The target is a META domain-containing protein from Leifsonia.

Target sequence: MNRTRSAALTAILAAGLALTACTPQGGDVPGKWGSTDPGEPNLIINANGSYSGSDGCNTMKGTGTISGNTIDLGTVAMTKKVCNGVDTWMSTAASGKVDGNVMTVYDSSGARIGTIDRDD

Starting nanobody, numbered sequentially along the chain: DVQLVESGGGLVQAGGSLRLSCAASGFTVSDYYMYWGRQAPGKGREWVSGISPGGGGTAYASSVKGRFTISRDNAKNTLYLQMNNLKPEDTALYYCAKREGRSSGGFLYWGQGTQVTVSS

The predicted pose of the binder on its target:
Amino acid sequence: MNRTRSAALTAILAAGLALTACTPQGGDVPGKWGSTDPGEPNLIINANGSYSGSDGCNTMKGTGTISGNTIDLGTVAMTKKVCNGVDTWMSTAASGKVDGNVMTVYDSSGARIGTIDRDD
Amino acid sequence: DVQLVESGGGLVQAGGSLRLSCAASGFTVSDYYMYWGRQAPGKGREWVSGISPGGGGTAYASSVKGRFTISRDNAKNTLYLQMNNLKPEDTALYYCAKREGRSSGGFLYWGQGTQVTVSS
């Protein structure tokens, strides 16, 4: 069976350093989430909480607050394109909670609106 | 055991049409992000089209938008790619693919491919 990742983070196995235990293995909020394939949701979240991405149609960006395994996205800046046939369920995202390689995404009411997988 | 078997390729003159099929087993096609990709001689694999779980959204590479249509038949557990107005640059080995999980992101499983050759 052929397997590929949408994007390989060469999580620097340079890290072949003795300090690989300090490398995030999962549960960490920063990283690449979802897929940059057209029409798919994604977030790239930096260690300082800033993020960029897309709901599959419109870009999303802002500065969030990371707390443990969660991120509050704060005010999300979005473009206003129309993309017929794209499911933009992540357009109302307000926060996320990471468990391993899965981020559960919530809207501002706290309702679960979907999930995206770690892509790095 | 997950299997993806592509068929329907062949030789066709420019301007013609083909319909590719991807028979899936070991999982329910409608539960996953599914894709078509292609690889032309001497080039890397290129994403062509995707369809979201439950059919909520579709997306296409700009080079094929308006000419190709991705669809699925849940009763047959089969993914399709209808290719119209084919061009010589569409010549490639065409693969279907399945996301490992039910979310966007993570690993892709690929089939073995079906050859499409478009003569000018």

All structures and binding effects here are inferred by computation rather than measured.

## Variant 1

Problem: Is S to L at position 104 of the binder a predicted improvement over the starting sequence?

Solution: No, it is a large step backward. In CDR3, S104 hydrogen-bonds to target E40 and the backbones of S35, P41 and D117. Leucine cannot make the side-chain bonds and probably crowds the site, and no reliable binding pose emerges.

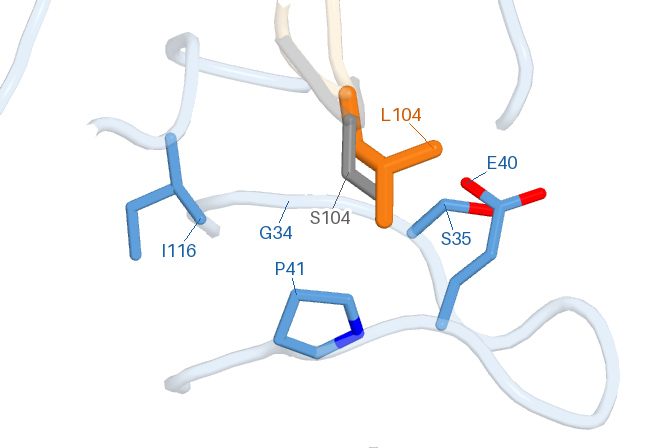
S (gray) to L (orange) at position 104, overlaid on the parent pose, with target G34, S35, E40 and P41 in blue. Throughout, dashed lines are the polar contacts of just the one model drawn; the text counts only contacts that most of the models share.

## Variant 2

Problem: Is the predicted effect on affinity of E to D at position 100, G to Y at 105 and F to E at 107 positive, negative or null?

Solution: Strongly negative. Of these binder residues, only G105 reaches the target, grazing G34, S35, E40 and D117 to D119. Tyrosine may not fit there, though its effect is not isolated.

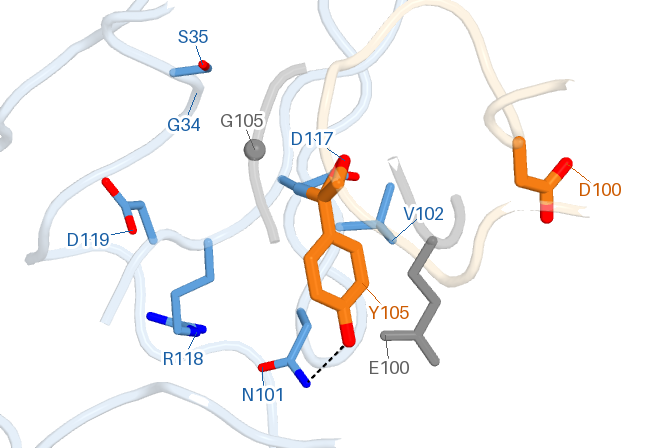
G to Y at position 105 and E to D at 100, with target G34, S35 and D117 to D119.

## Variant 3

Problem: Is Y to E at position 109 predicted to be harmful or helpful?

Solution: Very harmful, apparently. Binder Y109 has no stable contact with the target, so the contacts do not explain the loss.

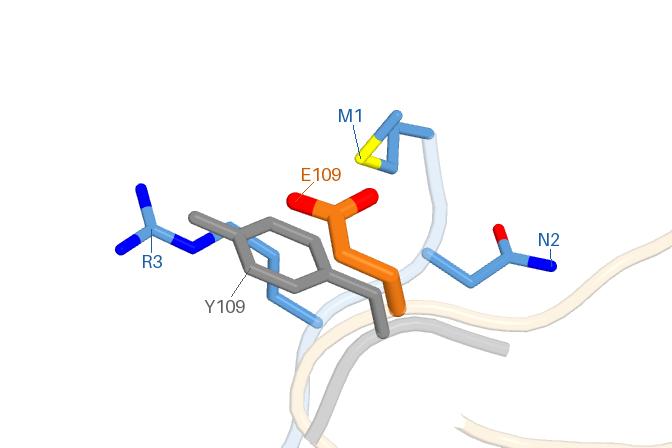
Y to E at position 109 on the parent pose, with target M1, N2 and R3.

## Variant 4

Problem: Do G to N at position 56, S to Y at 104 and Y to M at 109 improve complementarity?

Solution: No, predicted binding worsens sharply. Binder G56 only skims target G85 and D87, and Y109 has no steady partner. Losing the small, hydrogen-bonding S104 is a plausible cause, as in variant 1.

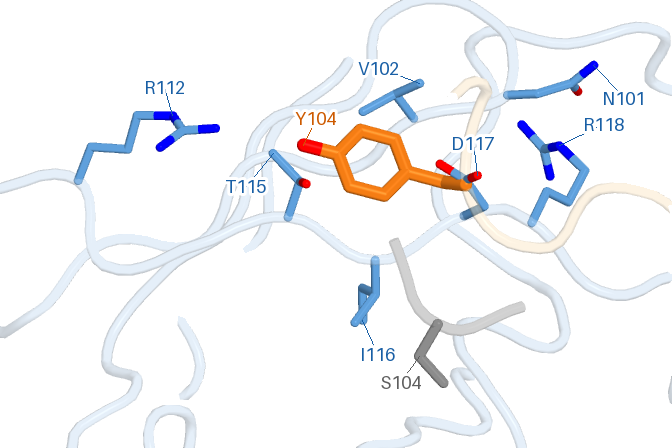
S to Y at position 104 on the parent pose, with target T115 to R118.

## Variant 5

Problem: Does L to D at position 108 gain or lose affinity compared with the parent sequence?

Solution: It loses much of its predicted affinity. Binder L108 has no lasting target contact to give up. A new carboxylate may be repelled by this acidic site, which includes target D37 and E40.

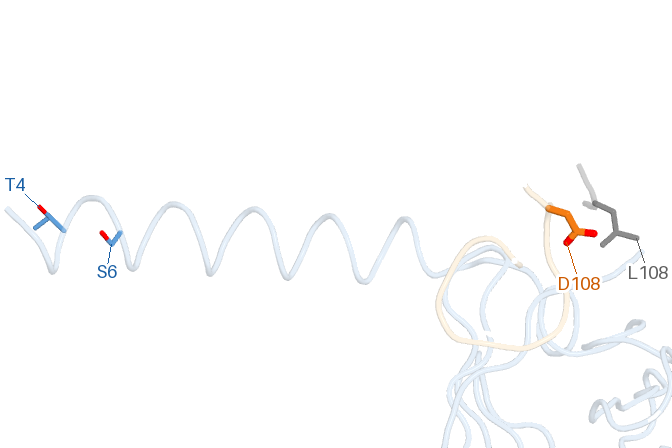
L to D at position 108, with target T4 and S6.

## Variant 6

Problem: How does a variant with Y to H at position 33, F to G at 107 and L to T at 108 bind?

Solution: Far more weakly than the parent sequence, by prediction. In CDR1, Y33 rests against target E40, while the other two residues lack steady contacts. Histidine's smaller ring may cover E40 less well, but any of the replacements could contribute.

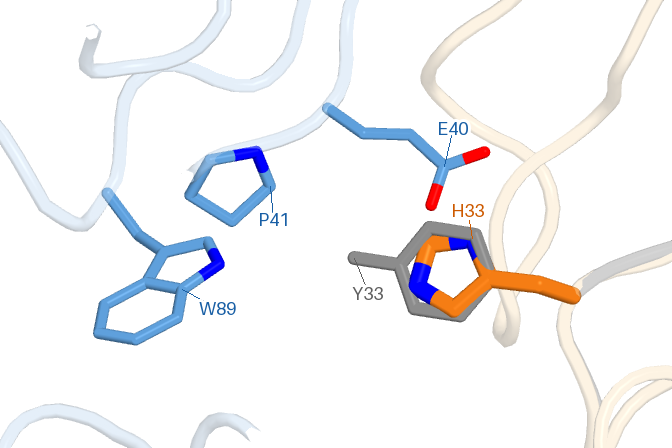
Y to H at position 33 on the parent pose, with target E40, P41 and W89.

## Variant 7

Problem: Are G to Y at position 57, E to R at 100 and S to R at 104 together a predicted improvement?

Solution: No, they are a major setback. Binder G57 lightly touches target G85 and D87, and E100 has no regular partner. Positive charge might suit an acidic surface, but arginine probably cannot reproduce the close hydrogen bonds of S104.

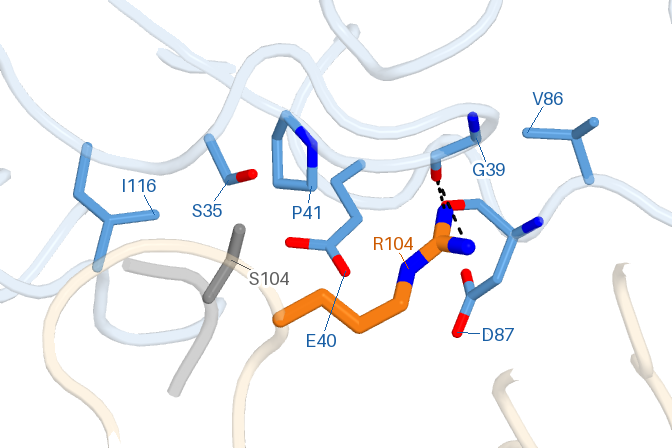
S to R at position 104, with target S35, E40 and P41.

## Variant 8

Problem: Is the computed effect of L to Q at position 108 on affinity positive, negative or null?

Solution: Strongly negative. Glutamine is neutral, so charge repulsion cannot account for both this result and variant 5. With no steady target contact at binder L108, the cause remains unclear.

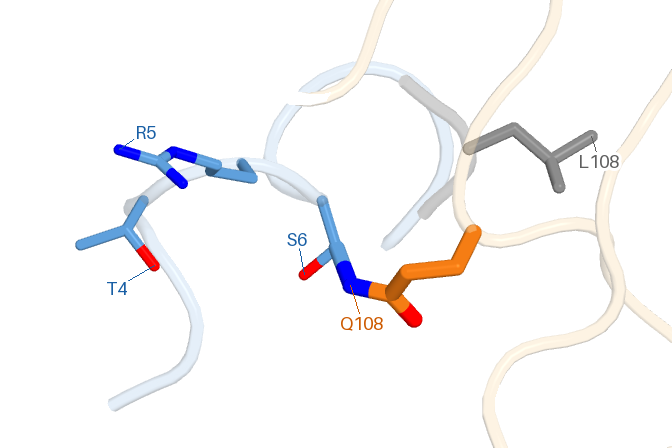
L to Q at position 108, with target T4, R5 and S6.

## Variant 9

Problem: Is F to N at position 107 predicted to be harmful or helpful?

Solution: Helpful, apparently, and this variant becomes the parent sequence. Binder F107 has no stable target contact, whereas N107 just brushes target R3. Meanwhile, binder S104 loses its hydrogen bonds to the backbones of target S35 and P41, so the contacts do not readily explain the gain.

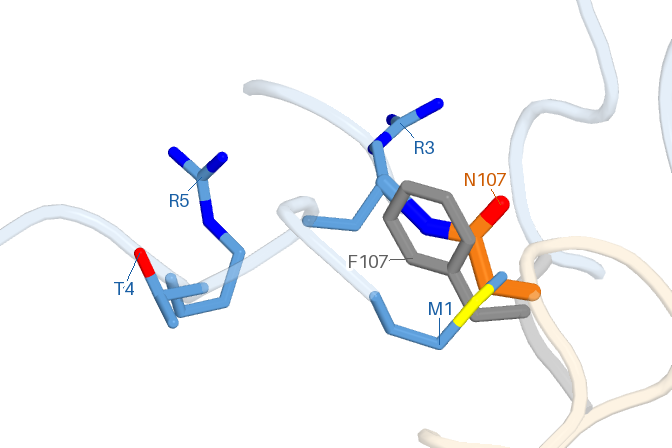
F to N at position 107, with target M1, R3, T4 and R5.

## Variant 10

Problem: Do Y to K at position 33, G to Y at 101 and G to Q at 105 improve complementarity?

Solution: No, modelled binding is much worse. The binder gives up the ring lying against target E40, and two glycines beside target D117 acquire side chains. Lost packing or a crowded CDR3 loop could be responsible.

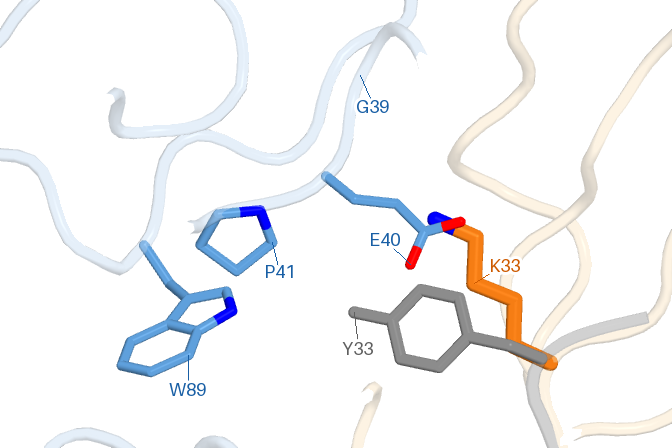
Y to K at position 33 on the parent pose, with target E40, P41 and W89.

## Variant 11

Problem: Does a variant with Y to E at position 33, R to S at 99 and E to D at 100 gain or lose affinity?

Solution: Its predicted affinity falls steeply. Binder R99 forms a salt bridge with target D37 and a hydrogen bond to S35. Serine cannot keep that bridge, and binder E33 would put an acid beside target E40. Both changes probably weaken the charge match.

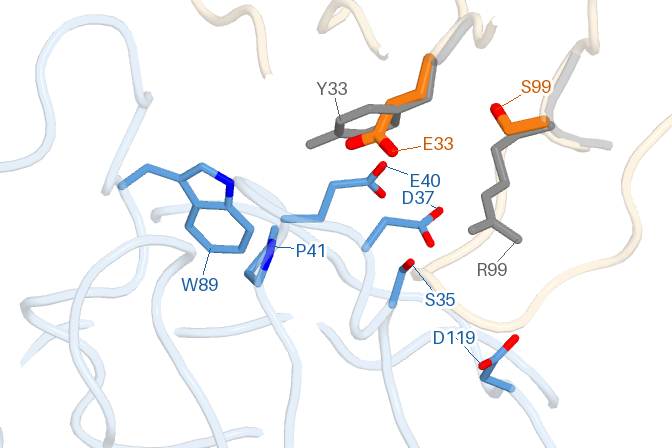
Y to E at position 33 and R to S at 99 on the parent pose, with target S35, D37 and E40.

## Variant 12

Problem: How does a variant with Y to G at position 35, S to T at 103 and N to L at 107 bind?

Solution: It is expected to bind far more weakly than the parent sequence. Glycine removes the packing and hydrogen bond between binder Y35 and target E40. The variant also alters S103, which bonds to target T115, and discards the favorable N107, so the blame may be shared.

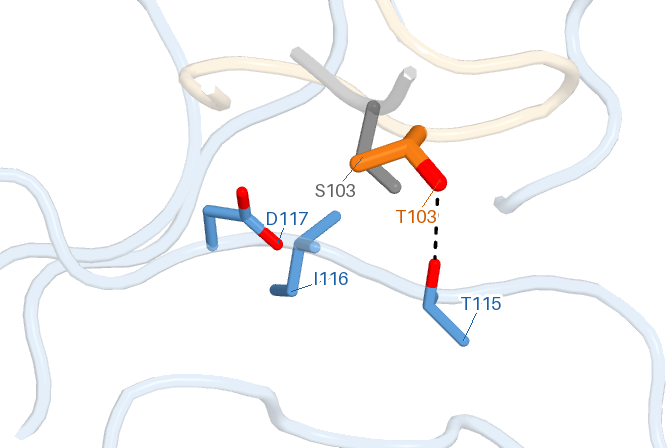
S to T at position 103, with target T115, I116 and D117.

## Variant 13

Problem: Are Y to F at position 33, G to Y at 101 and L to T at 108 together a predicted improvement?

Solution: No, they fall far behind the parent sequence. Phenylalanine keeps a ring that could lie against target E40. The trouble may instead be bulk at binder position 101, beside target D117, or the change at the sensitive position 108.

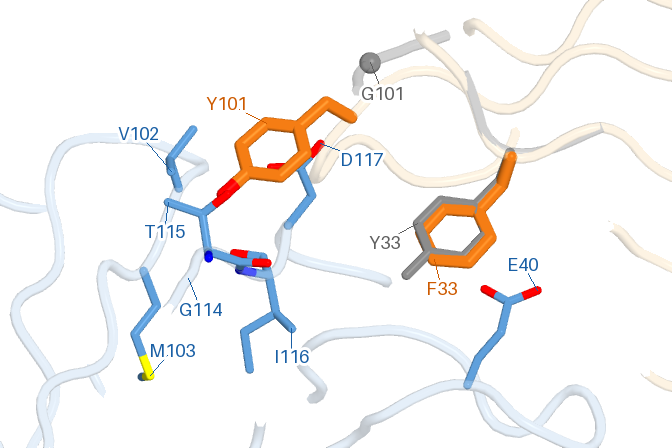
Y to F at position 33 and G to Y at 101 on the parent pose, with target E40 and T115 to D117.

## Variant 14

Problem: Is the predicted effect on affinity of Y to K at position 35, S to G at 103 and G to A at 105 positive, negative or null?

Solution: Strongly negative. The binder loses the hydroxyls through which Y35 bonds to target E40 and S103 to target T115. Alanine also adds a methyl group close to the target surface. These effects cannot be separated here.

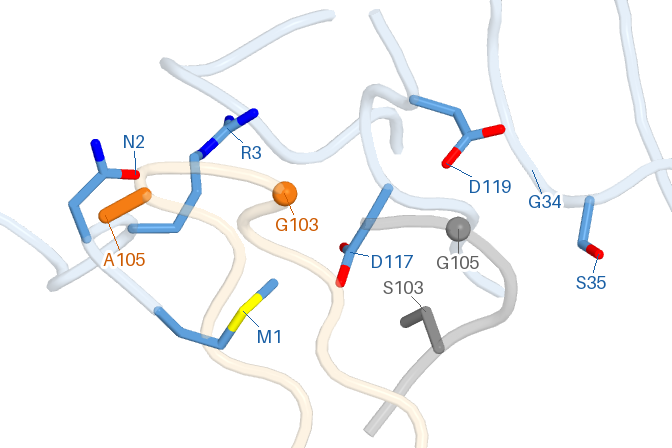
G to A at position 105 and S to G at 103 on the parent pose, with target G34, S35, D117 and D119.

## Variant 15

Problem: Is G to R at position 105 predicted to be harmful or helpful?

Solution: Very harmful, apparently. Binder G105 lies close to target G34, S35 and D117 to D119, and with arginine no dependable pose is found despite the nearby acids. Tyrosine, glutamine and alanine here also accompany large losses, suggesting a need for glycine's small size or backbone freedom.

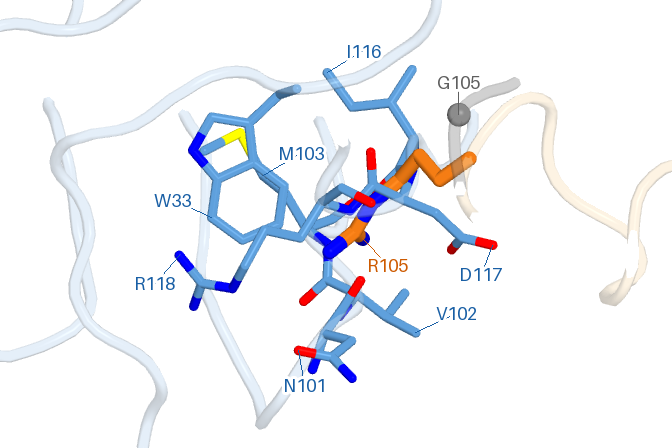
G to R at position 105 on the parent pose, with target W33, I116, D117 and R118.

## Variant 16

Problem: Do G to H at position 56, S to G at 103 and L to K at 108 improve complementarity?

Solution: Yes, predicted binding improves greatly, and all three replacements enter the parent sequence. In CDR2, H56 packs against target D87, which glycine only grazes. Binder K108 forms a salt bridge with target D37, where leucine has no steady contact. G103 gives up serine's hydrogen bond to target T115 and its packing against I116 and D117.

Elsewhere, binder R99 adds a salt bridge to target E40, S104 regains its bonds to the backbones of target S35 and P41, and W47 stops packing against target D37. Better charge pairing plausibly contributes, but no single replacement can take the credit.

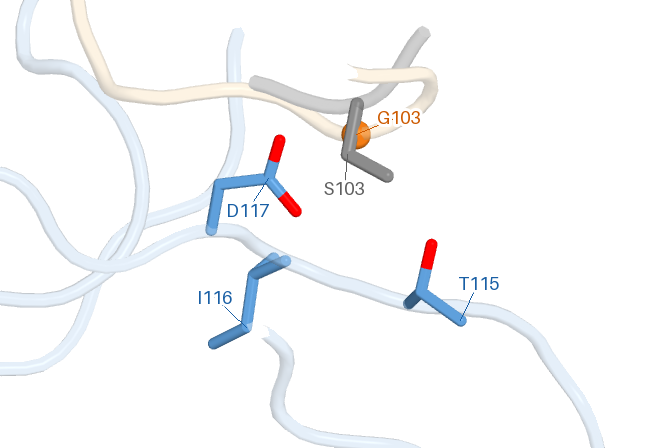
S to G at position 103, with target T115, I116 and D117.

## Variant 17

Problem: Does S to Y at position 52 gain or lose affinity compared with the parent sequence?

Solution: It loses a great deal of predicted affinity. Binder S52 makes only glancing contact with target D87, and the variant has no well-defined pose. A large ring may simply not fit.

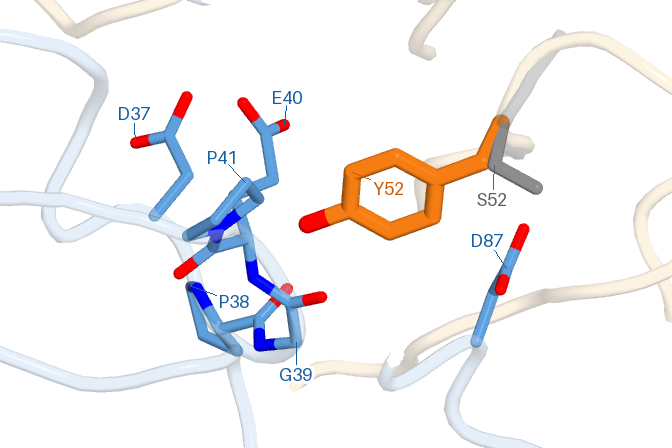
S to Y at position 52 on the parent pose, with target D37 to P41 and D87.

## What the predictions favor

The best design is variant 16, predicted to bind far better than the start and with a confidently modelled interface. It carries G to H at position 56, S to G at 103, F to N at 107 and L to K at 108.

Final sequence: DVQLVESGGGLVQAGGSLRLSCAASGFTVSDYYMYWGRQAPGKGREWVSGISPGGHGTAYASSVKGRFTISRDNAKNTLYLQMNNLKPEDTALYYCAKREGRGSGGNKYWGQGTQVTVSS

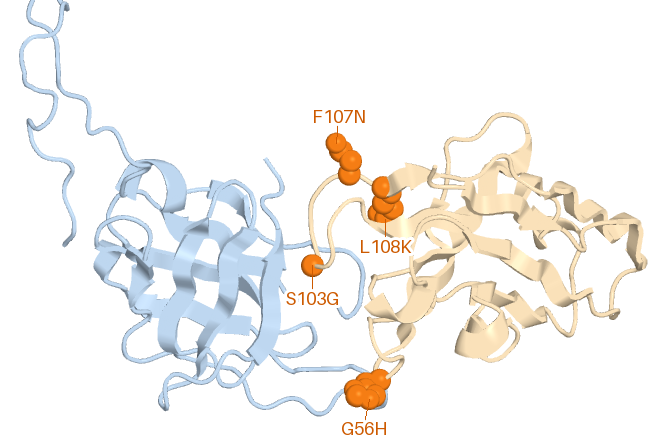
The final complex, with the target pale blue, the binder pale orange and the replaced side chains as orange spheres.

The predictions favor positive side chains at binder positions 99 and 108, both pairing with target D37 and R99 also with E40. They favor tyrosines at 33 and 35 against target E40, and a small, hydrogen-bonding serine at 104. Around this core, binder W47 and A59 meet target P38, H56 meets target D87, and the backbones of T58 and G106 bond to target G85 and D119, respectively. Asparagine is preferred to phenylalanine at 107, and glycine at 103 is tolerated in the final combination.

The predictions argue against bulk at binder positions 52, 104 and 105, acids at 108 and 109, and glutamine at 108. Positive charge appears to suit this acidic surface only where it has room, and even CDR3 residues with no steady target contact can be costly to replace.